Target: the ParB/Sulfiredoxin domain-containing protein, MAYIDIKDLVIDEEFEKLLPVLTLEESEKLENNILQYGMLDPIKIWQDPDTGEWIIIDGHNRYNILKKHNIDWHYWQDYKIMAELETREDVKQWMLEQQLGRRNLSDAEKYEIVQKFKSVFQKKAKENQSLGGKGLANLPKVDTRKEMAKAIGVSEGTYRKLDTVMQSGNEELKQQLREKKVSTDKAYQEIKNPKKEESVTPEQKIIEFDNRMNDIDKEISSLRTERETLMRRRSSLFESLDIPCELKYGFVEKDKIGLSRDCIFYVEIDGHKQVFVTASVYSDESPLDSWSFIMSRVPERYKNDFIMLWKKAHYEEVEEFNRRLDELNKRQKASEEDGKDFYKQCYKTLAKSVHPDEGGNIEAMQYLNQLKVMWGI

Starting binder: SEEIREEIISVLLPVIHQLVEFFGLSKRGYRIILELLRMWEKMVEGNPKLSRRVRRAIRRVERKLS

Both the structures and the effects of mutations described here come from computational modelling of the interface; none was measured in an experiment.

## Round 1: E2K

E2K, near the start of the binder's helix 1, was predicted to bind about as well as the starting design, which therefore stayed the running best. Glu2 had no lasting contact with the target, and neither did Lys2. Reversing a charge probably matters little where the side chain meets nothing.

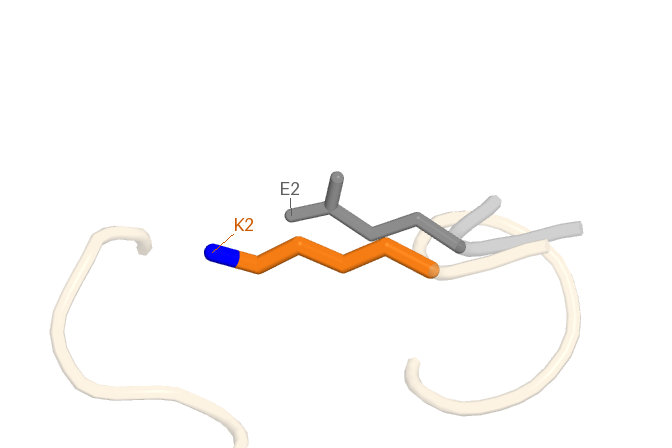
Close-up of E2K, with the old side chain in gray and the new one in orange; no target residue, which would be blue, lies close enough to be drawn. In every panel, a dashed line is a polar contact in that particular model; the discussion ignores those that don't recur across predictions.

## Round 2: H17K/G29L

The pair H17K/G29L was predicted to bind worse than the running best and was not kept. In helix 1, the binder's His17 had rested against the target's Asp284 and Asp289; the Lys17 side chain instead hydrogen-bonded to the backbone of Asp289. In helix 2, Gly29 had only grazed the target's Ser353, while Leu29 sat firmly against it.

Both new side chains thus found partners, but contacts disappeared elsewhere: the binder's Leu13 left Asp284, Arg28 lost its packing against Glu358, and the Arg60 side chain lost its hydrogen bond to the backbone of Asp284. These losses may have outweighed the local gains, though the two mutations cannot be judged separately.

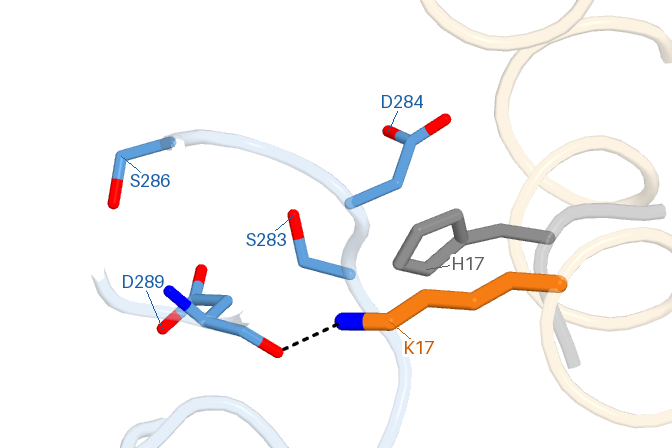
Close-up of H17K beside target residues Ser283, Asp284, Ser286 and Asp289.

## Round 3: I4H/L19W

I4H/L19W, both in helix 1, was predicted to bind much worse, so the running best was unchanged. In that design, the binder's Ile4 touched the target's Ser335, and Leu19 nestled against Val354, Tyr367 and Leu368.

The model could not place the double mutant on the target with any confidence, so there are no new contacts to read. One possible reason is that Trp19 is too bulky for the space Leu19 filled, but His4 changed at the same time and may share the blame.

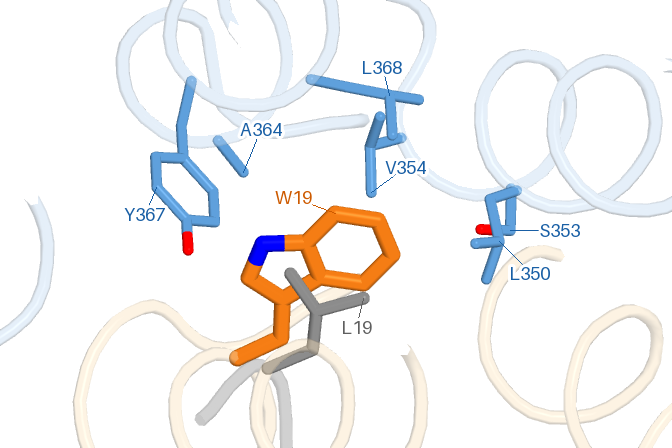
Close-up of L19W among target residues Leu350, Ser353, Val354, Ala364, Tyr367 and Leu368.

## Round 4: L19Q/I32K

L19Q/I32K was also predicted to bind much worse, and neither mutation was carried forward. Leu19 was the helix 1 residue set against the target's Val354, Tyr367 and Leu368. Ile32, in helix 2, lay against Lys352 and Ser353.

Once more the modelled position was too uncertain to interpret. Two nonpolar side chains had become polar or charged, and Lys32 would have come near the target's like-charged Lys352. Either change could plausibly hurt; the pair does not show which one did.

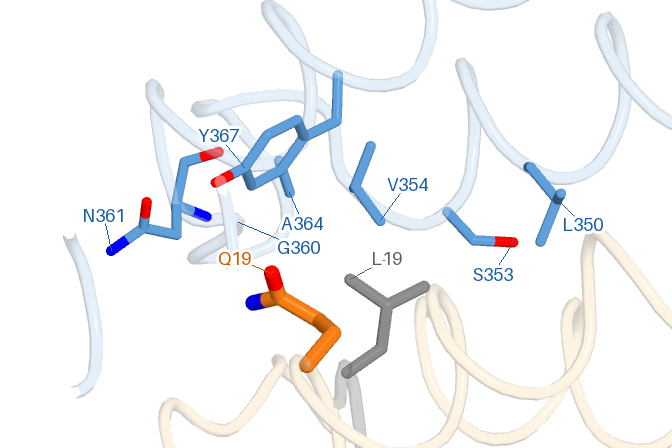
Close-up of L19Q among target residues Leu350, Ser353, Val354, Gly360, Asn361, Ala364 and Tyr367.

## Round 5: F22V/W40Y

F22V/W40Y was predicted to bind worse than the running best, which stayed in place. Phe22, in helix 1, had covered the target's Trp291, Trp310 and Lys311, whereas Val22 kept no lasting contact. In helix 2, Tyr40 still met Cys346, just as Trp40 had.

The whole binder also shifted. Leu19 gained contact with the target's Leu350, but the backbone hydrogen bond from Val11 to Tyr282 was lost, along with Leu13's contact with Asp284 and Pro14's with Tyr282. The smaller Val22 probably could not reach the surface Phe22 had covered, though the effect of W40Y remains mixed in.

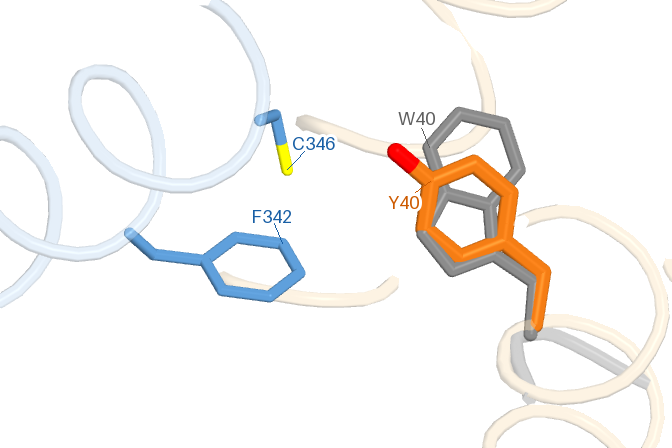
Close-up of W40Y, with the old binder laid onto the new pose, beside target residues Phe342 and Cys346.

## Round 6: L13N

L13N, a single mutation in helix 1, was predicted to bind much worse and was dropped. Leu13 had rested against the target's Asp284. With Asn13, the model gave no trustworthy placement of the binder.

The one contact listed for Leu13 does not explain so large a drop. What the round does show is that exchanging this nonpolar side chain for a polar one was enough, by itself, to upset the prediction.

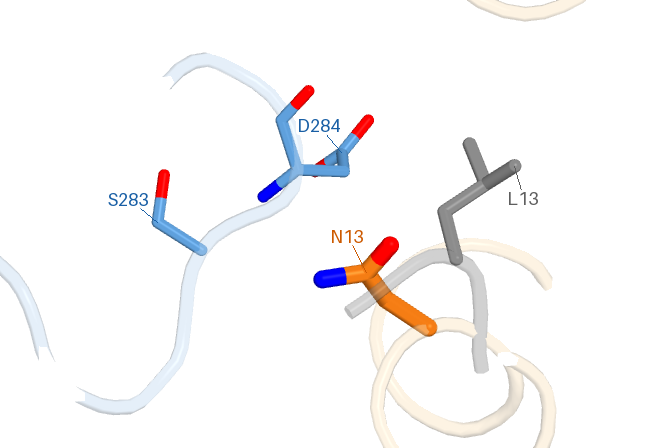
Close-up of L13N, with the variant laid onto the earlier design's pose, beside target residues Ser283 and Asp284.

## Round 7: E21Y/L36F

E21Y/L36F was predicted to bind better than the running best and replaced it, so both mutations were carried forward. In helix 1, Tyr21 stayed against the target's Asp289, as Glu21 had. In helix 2, Leu36 had touched Thr349 and Leu350; Phe36 kept both and added Cys346.

The binder's Arg53 lost its packing against Glu285. The larger Phe36 probably covers more of the target's surface, and Tyr21 removes a negative charge from beside Asp289. Because the two arrived together, neither can be given the credit.

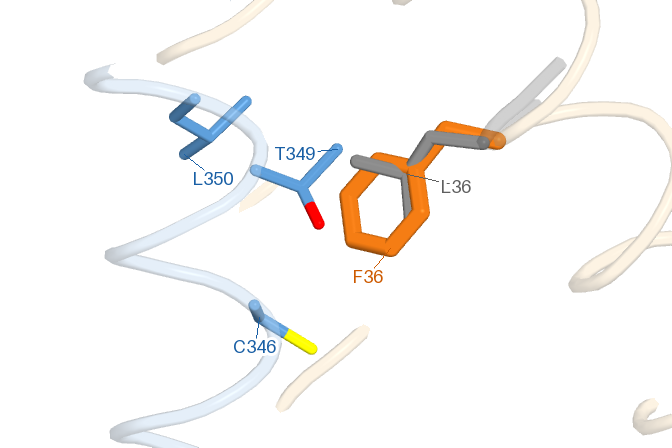
Close-up of L36F beside target residues Cys346, Thr349 and Leu350.

## Round 8: I8N/I9L

I8N/I9L, neighbors in helix 1, was predicted to bind worse than the new running best and was not adopted. Ile8 had packed against the target's Gly339, Phe342 and Tyr343; Asn8 kept only Phe342. Ile9 had also met Phe342, but Leu9 held no lasting contact.

The binder shifted as well. Val11 gained Tyr343 and Trp375, and Val15 gained Leu350. In exchange, Glu3 lost its hydrogen bond to Gln332, Arg5 its contact with Phe342, and Glu7 its contact with Leu325. Polar Asn8 is probably a poor match for the aromatic surface there, but I9L may have contributed.

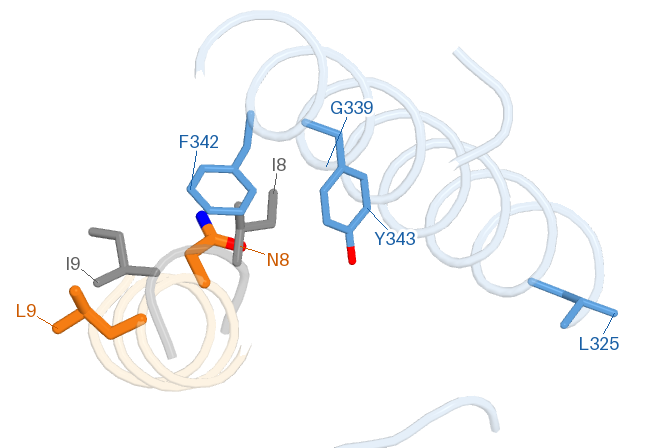
Close-up of I8N and I9L beside target residues Leu325, Gly339, Phe342 and Tyr343.

## Round 9: M43K

M43K, in helix 2, was predicted to bind worse, leaving the running best as it was. Met43 had packed against the target's Phe342, while Lys43 made no lasting contact.

In helix 1, Glu3 lost its hydrogen bond to Gln332 and Glu7 its contact with Leu328. The likely reason is that a charged side chain is a weaker partner than a nonpolar one for the ring of Phe342. Here a single mutation carries the whole effect.

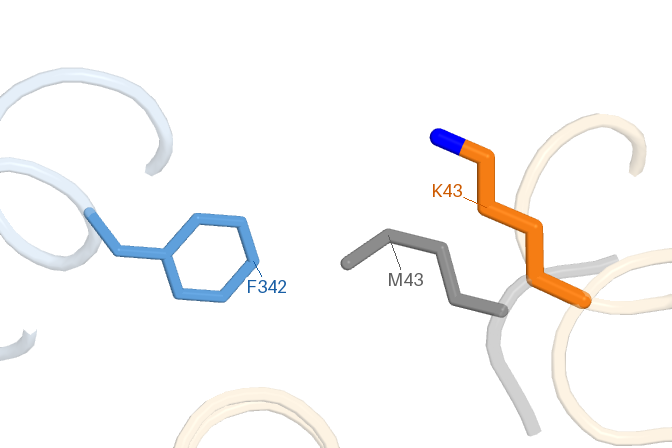
Close-up of M43K beside target residue Phe342.

## Round 10: L25Q/S26N

L25Q/S26N, in the loop between helices 1 and 2, was predicted to bind much worse and was set aside. Leu25 had packed against the target's Val354. Ser26 had rested on Gly359, its side chain hydrogen-bonded to the backbone of Glu358.

No reliable pose emerged for the mutant, so the fate of those contacts is unknown. Polar Gln25 probably suits Val354 less well than Leu25 did, but the larger Asn26 could equally have disturbed its own tight spot.

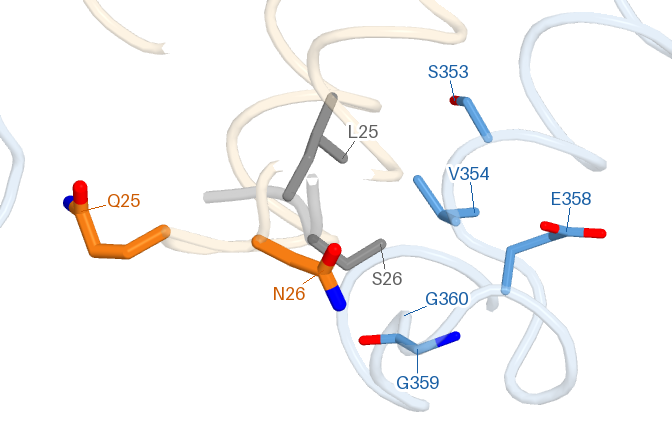
Close-up of L25Q and S26N, with the variant laid onto the earlier design's pose, beside target residues Ser353, Val354, Glu358, Gly359 and Gly360.

## Round 11: E7Y

E7Y, in helix 1, was predicted to bind better and became the running best, joining E21Y and L36F. Glu7 had formed a salt bridge with the target's Arg324 and touched Leu325 and Leu328. Tyr7 gave up the salt bridge but still packed against all three, added Phe321, and placed a side-chain hydrogen bond on that residue's backbone.

Elsewhere, the binder's Glu3 gained contact with Leu328, and Arg56 a salt bridge with Asp284. An aromatic side chain that can also hydrogen-bond probably suits this largely nonpolar patch better than a charge does.

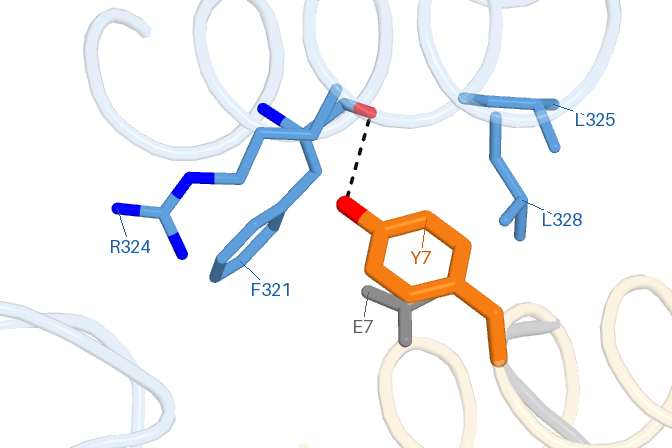
Close-up of E7Y, with the old binder laid onto the new pose, beside target residues Phe321, Arg324, Leu325 and Leu328.

## Round 12: Y7E/Y21E

Y7E/Y21E, which restored the original Glu at two helix 1 positions, was predicted to bind much worse, so both Tyr residues stayed. Glu7 kept only Leu325 of the four target residues Tyr7 had met, and the hydrogen bond to the backbone of Phe321 was gone. Tyr21, which in the running best packed against Pro287 and Leu288, gave way to a Glu21 that merely brushed Ser290 and Trp291.

Ile4 regained Ser335, and Arg53 regained its packing and salt bridge with Glu285. Against that, Glu3 lost Leu328, Val11 lost Tyr282, and Arg56 lost its salt bridge with Asp284. Losing two aromatic side chains from nonpolar surface probably cost more than was recovered.

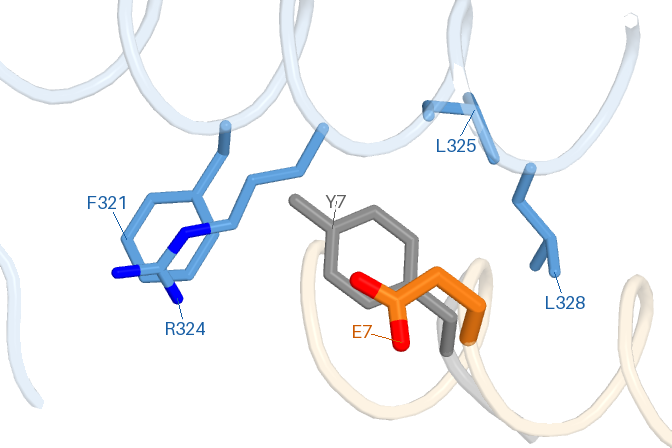
Close-up of Y7E beside target residues Phe321, Arg324, Leu325 and Leu328.

## Round 13: P14F/F36L

P14F/F36L was predicted to bind much worse and was rejected. In helix 1, Pro14 had packed against the target's Tyr282, Ser283 and Asp284, but Phe14 kept only Tyr282. In helix 2, the return to Leu36 gave up Cys346 while holding Thr349 and Leu350.

Ile32 gained Thr349. Farther away, Glu3 lost Leu328, and Tyr7 lost both Leu325 and its hydrogen bond to the backbone of Phe321. The bulk of Phe14 may have pushed the helix out of place, but the pairing leaves each mutation's share unknown.

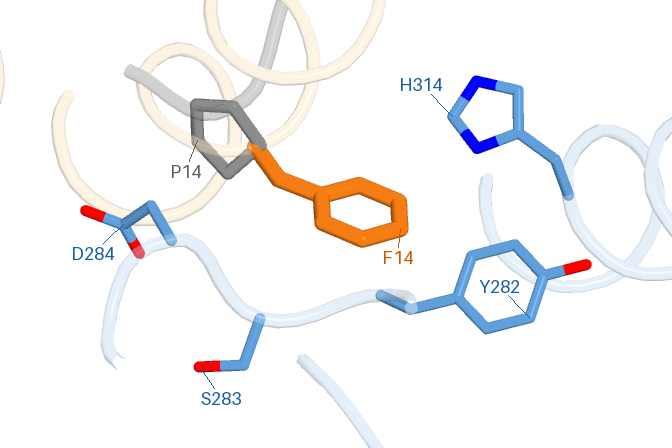
Close-up of P14F beside target residues Tyr282, Ser283, Asp284 and His314.

## Round 14: L25M

L25M, in the loop after helix 1, was predicted to bind worse, and Leu25 was retained. Leu25 had packed against the target's Val354, whereas Met25 packed against Ser353 instead.

Both side chains are nonpolar, so polarity is not the issue. Trading a nonpolar partner for a polar one is the likeliest cause.

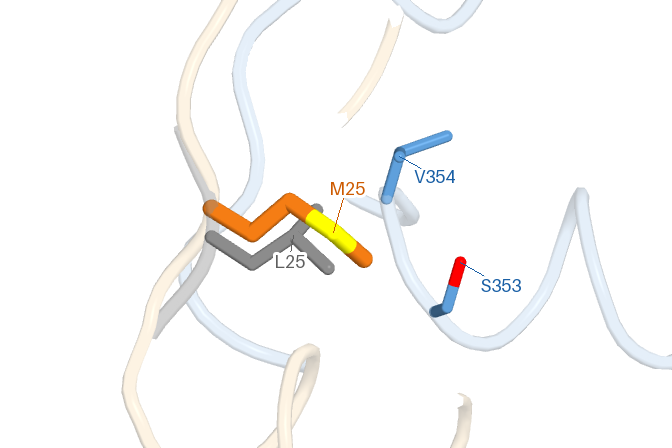
Close-up of L25M beside target residues Ser353 and Val354.

## Round 15: E3D/F23L

E3D/F23L, both in helix 1, was predicted to bind much worse and left the running best untouched. Glu3 had packed against the target's Leu328, formed a salt bridge with Arg331 and hydrogen-bonded to Gln332; Asp3 only skimmed Gln332. Leu23 still met Glu363, Ala364 and Tyr367, as Phe23 had.

Ile4 also lost Leu328, and Leu19 lost Leu368. Asp carries the same charge as Glu on a shorter side chain, which probably explains the lost reach at position 3. How much F23L added is unclear.

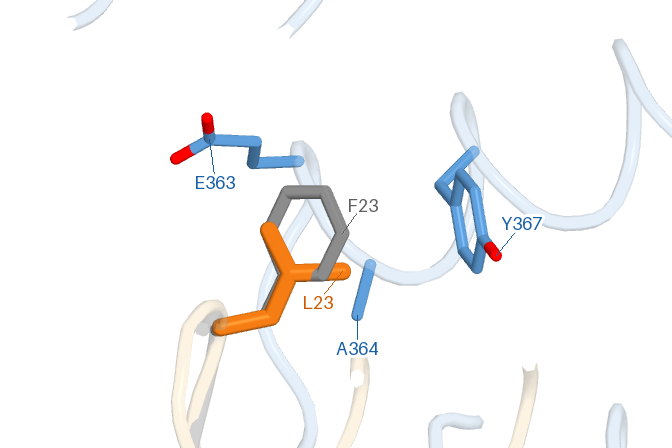
Close-up of F23L, with the old binder laid onto the new pose, beside target residues Glu363, Ala364 and Tyr367.

## Round 16: L12N

L12N, in the middle of helix 1, was predicted to bind worse, and Leu12 was kept. Leu12 had packed against the target's Tyr343, Cys346 and Trp375. Asn12 stayed near them and Leu350, but only loosely.

His17 gained a hydrogen bond to Asp289, and Arg60 a salt bridge with the same residue, yet the prediction still fell. A polar side chain is probably a poor fit for this mostly nonpolar pocket.

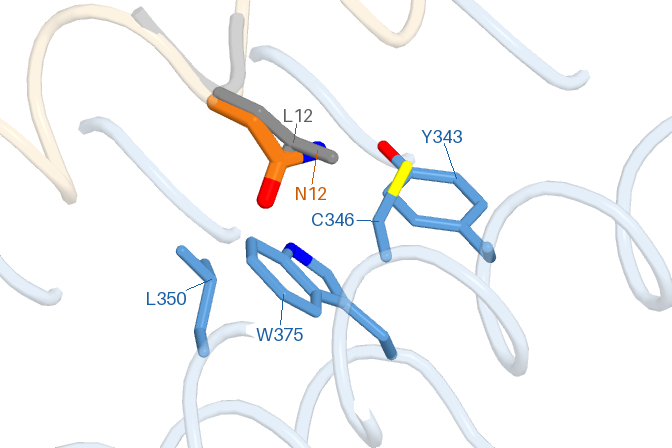
Close-up of L12N beside target residues Tyr343, Cys346, Leu350 and Trp375.

## The final design

The overall best was the design from round 11, carrying E7Y, E21Y and L36F. It was predicted to bind much better than the starting design.

Final binder: SEEIREYIISVLLPVIHQLVYFFGLSKRGYRIILEFLRMWEKMVEGNPKLSRRVRRAIRRVERKLS

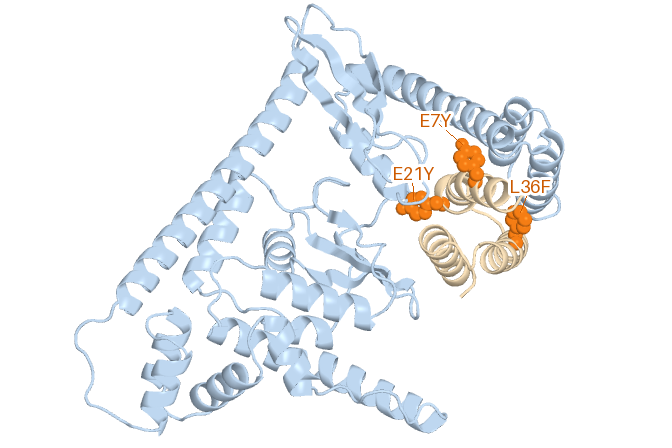
The whole final complex, with the target in pale blue, the binder in pale orange, and the side chains that differ from the start shown as orange spheres.

## What this target wants from a binder

The predictions favor a helix 1 that presents a nonpolar face. Leu12 and Leu13 have the clearest support, since changing either one alone to Asn was predicted to hurt. Leu19 looks equally demanding, as neither Trp nor Gln worked there, though each was tested with a partner. Ile8, Ile9, Phe22 and Phe23 are best left nonpolar too, on the weaker evidence of paired mutations.

At position 7, the predictions favor Tyr over Glu, which lets the binder cover the target's Phe321, Arg324, Leu325 and Leu328. Tyr21 and Phe36 belong to the best design, but their separate contributions were never isolated.

In helix 2, position 43 calls for a nonpolar side chain against the target's Phe342, and Lys is best avoided. In the loop, Leu25 is preferred even to the similar Met, and Ser26 is worth keeping beside Glu358 and Gly359. Pro14 and Glu3 also look worth keeping, though both were changed only in pairs.

The binder's Arg28, Arg53, Arg56 and Arg60 face the target's acidic Glu358 and Asp284. Their charges match, but no round mutated them, so their importance remains an expectation. Position 2, which touches nothing, appears free to vary.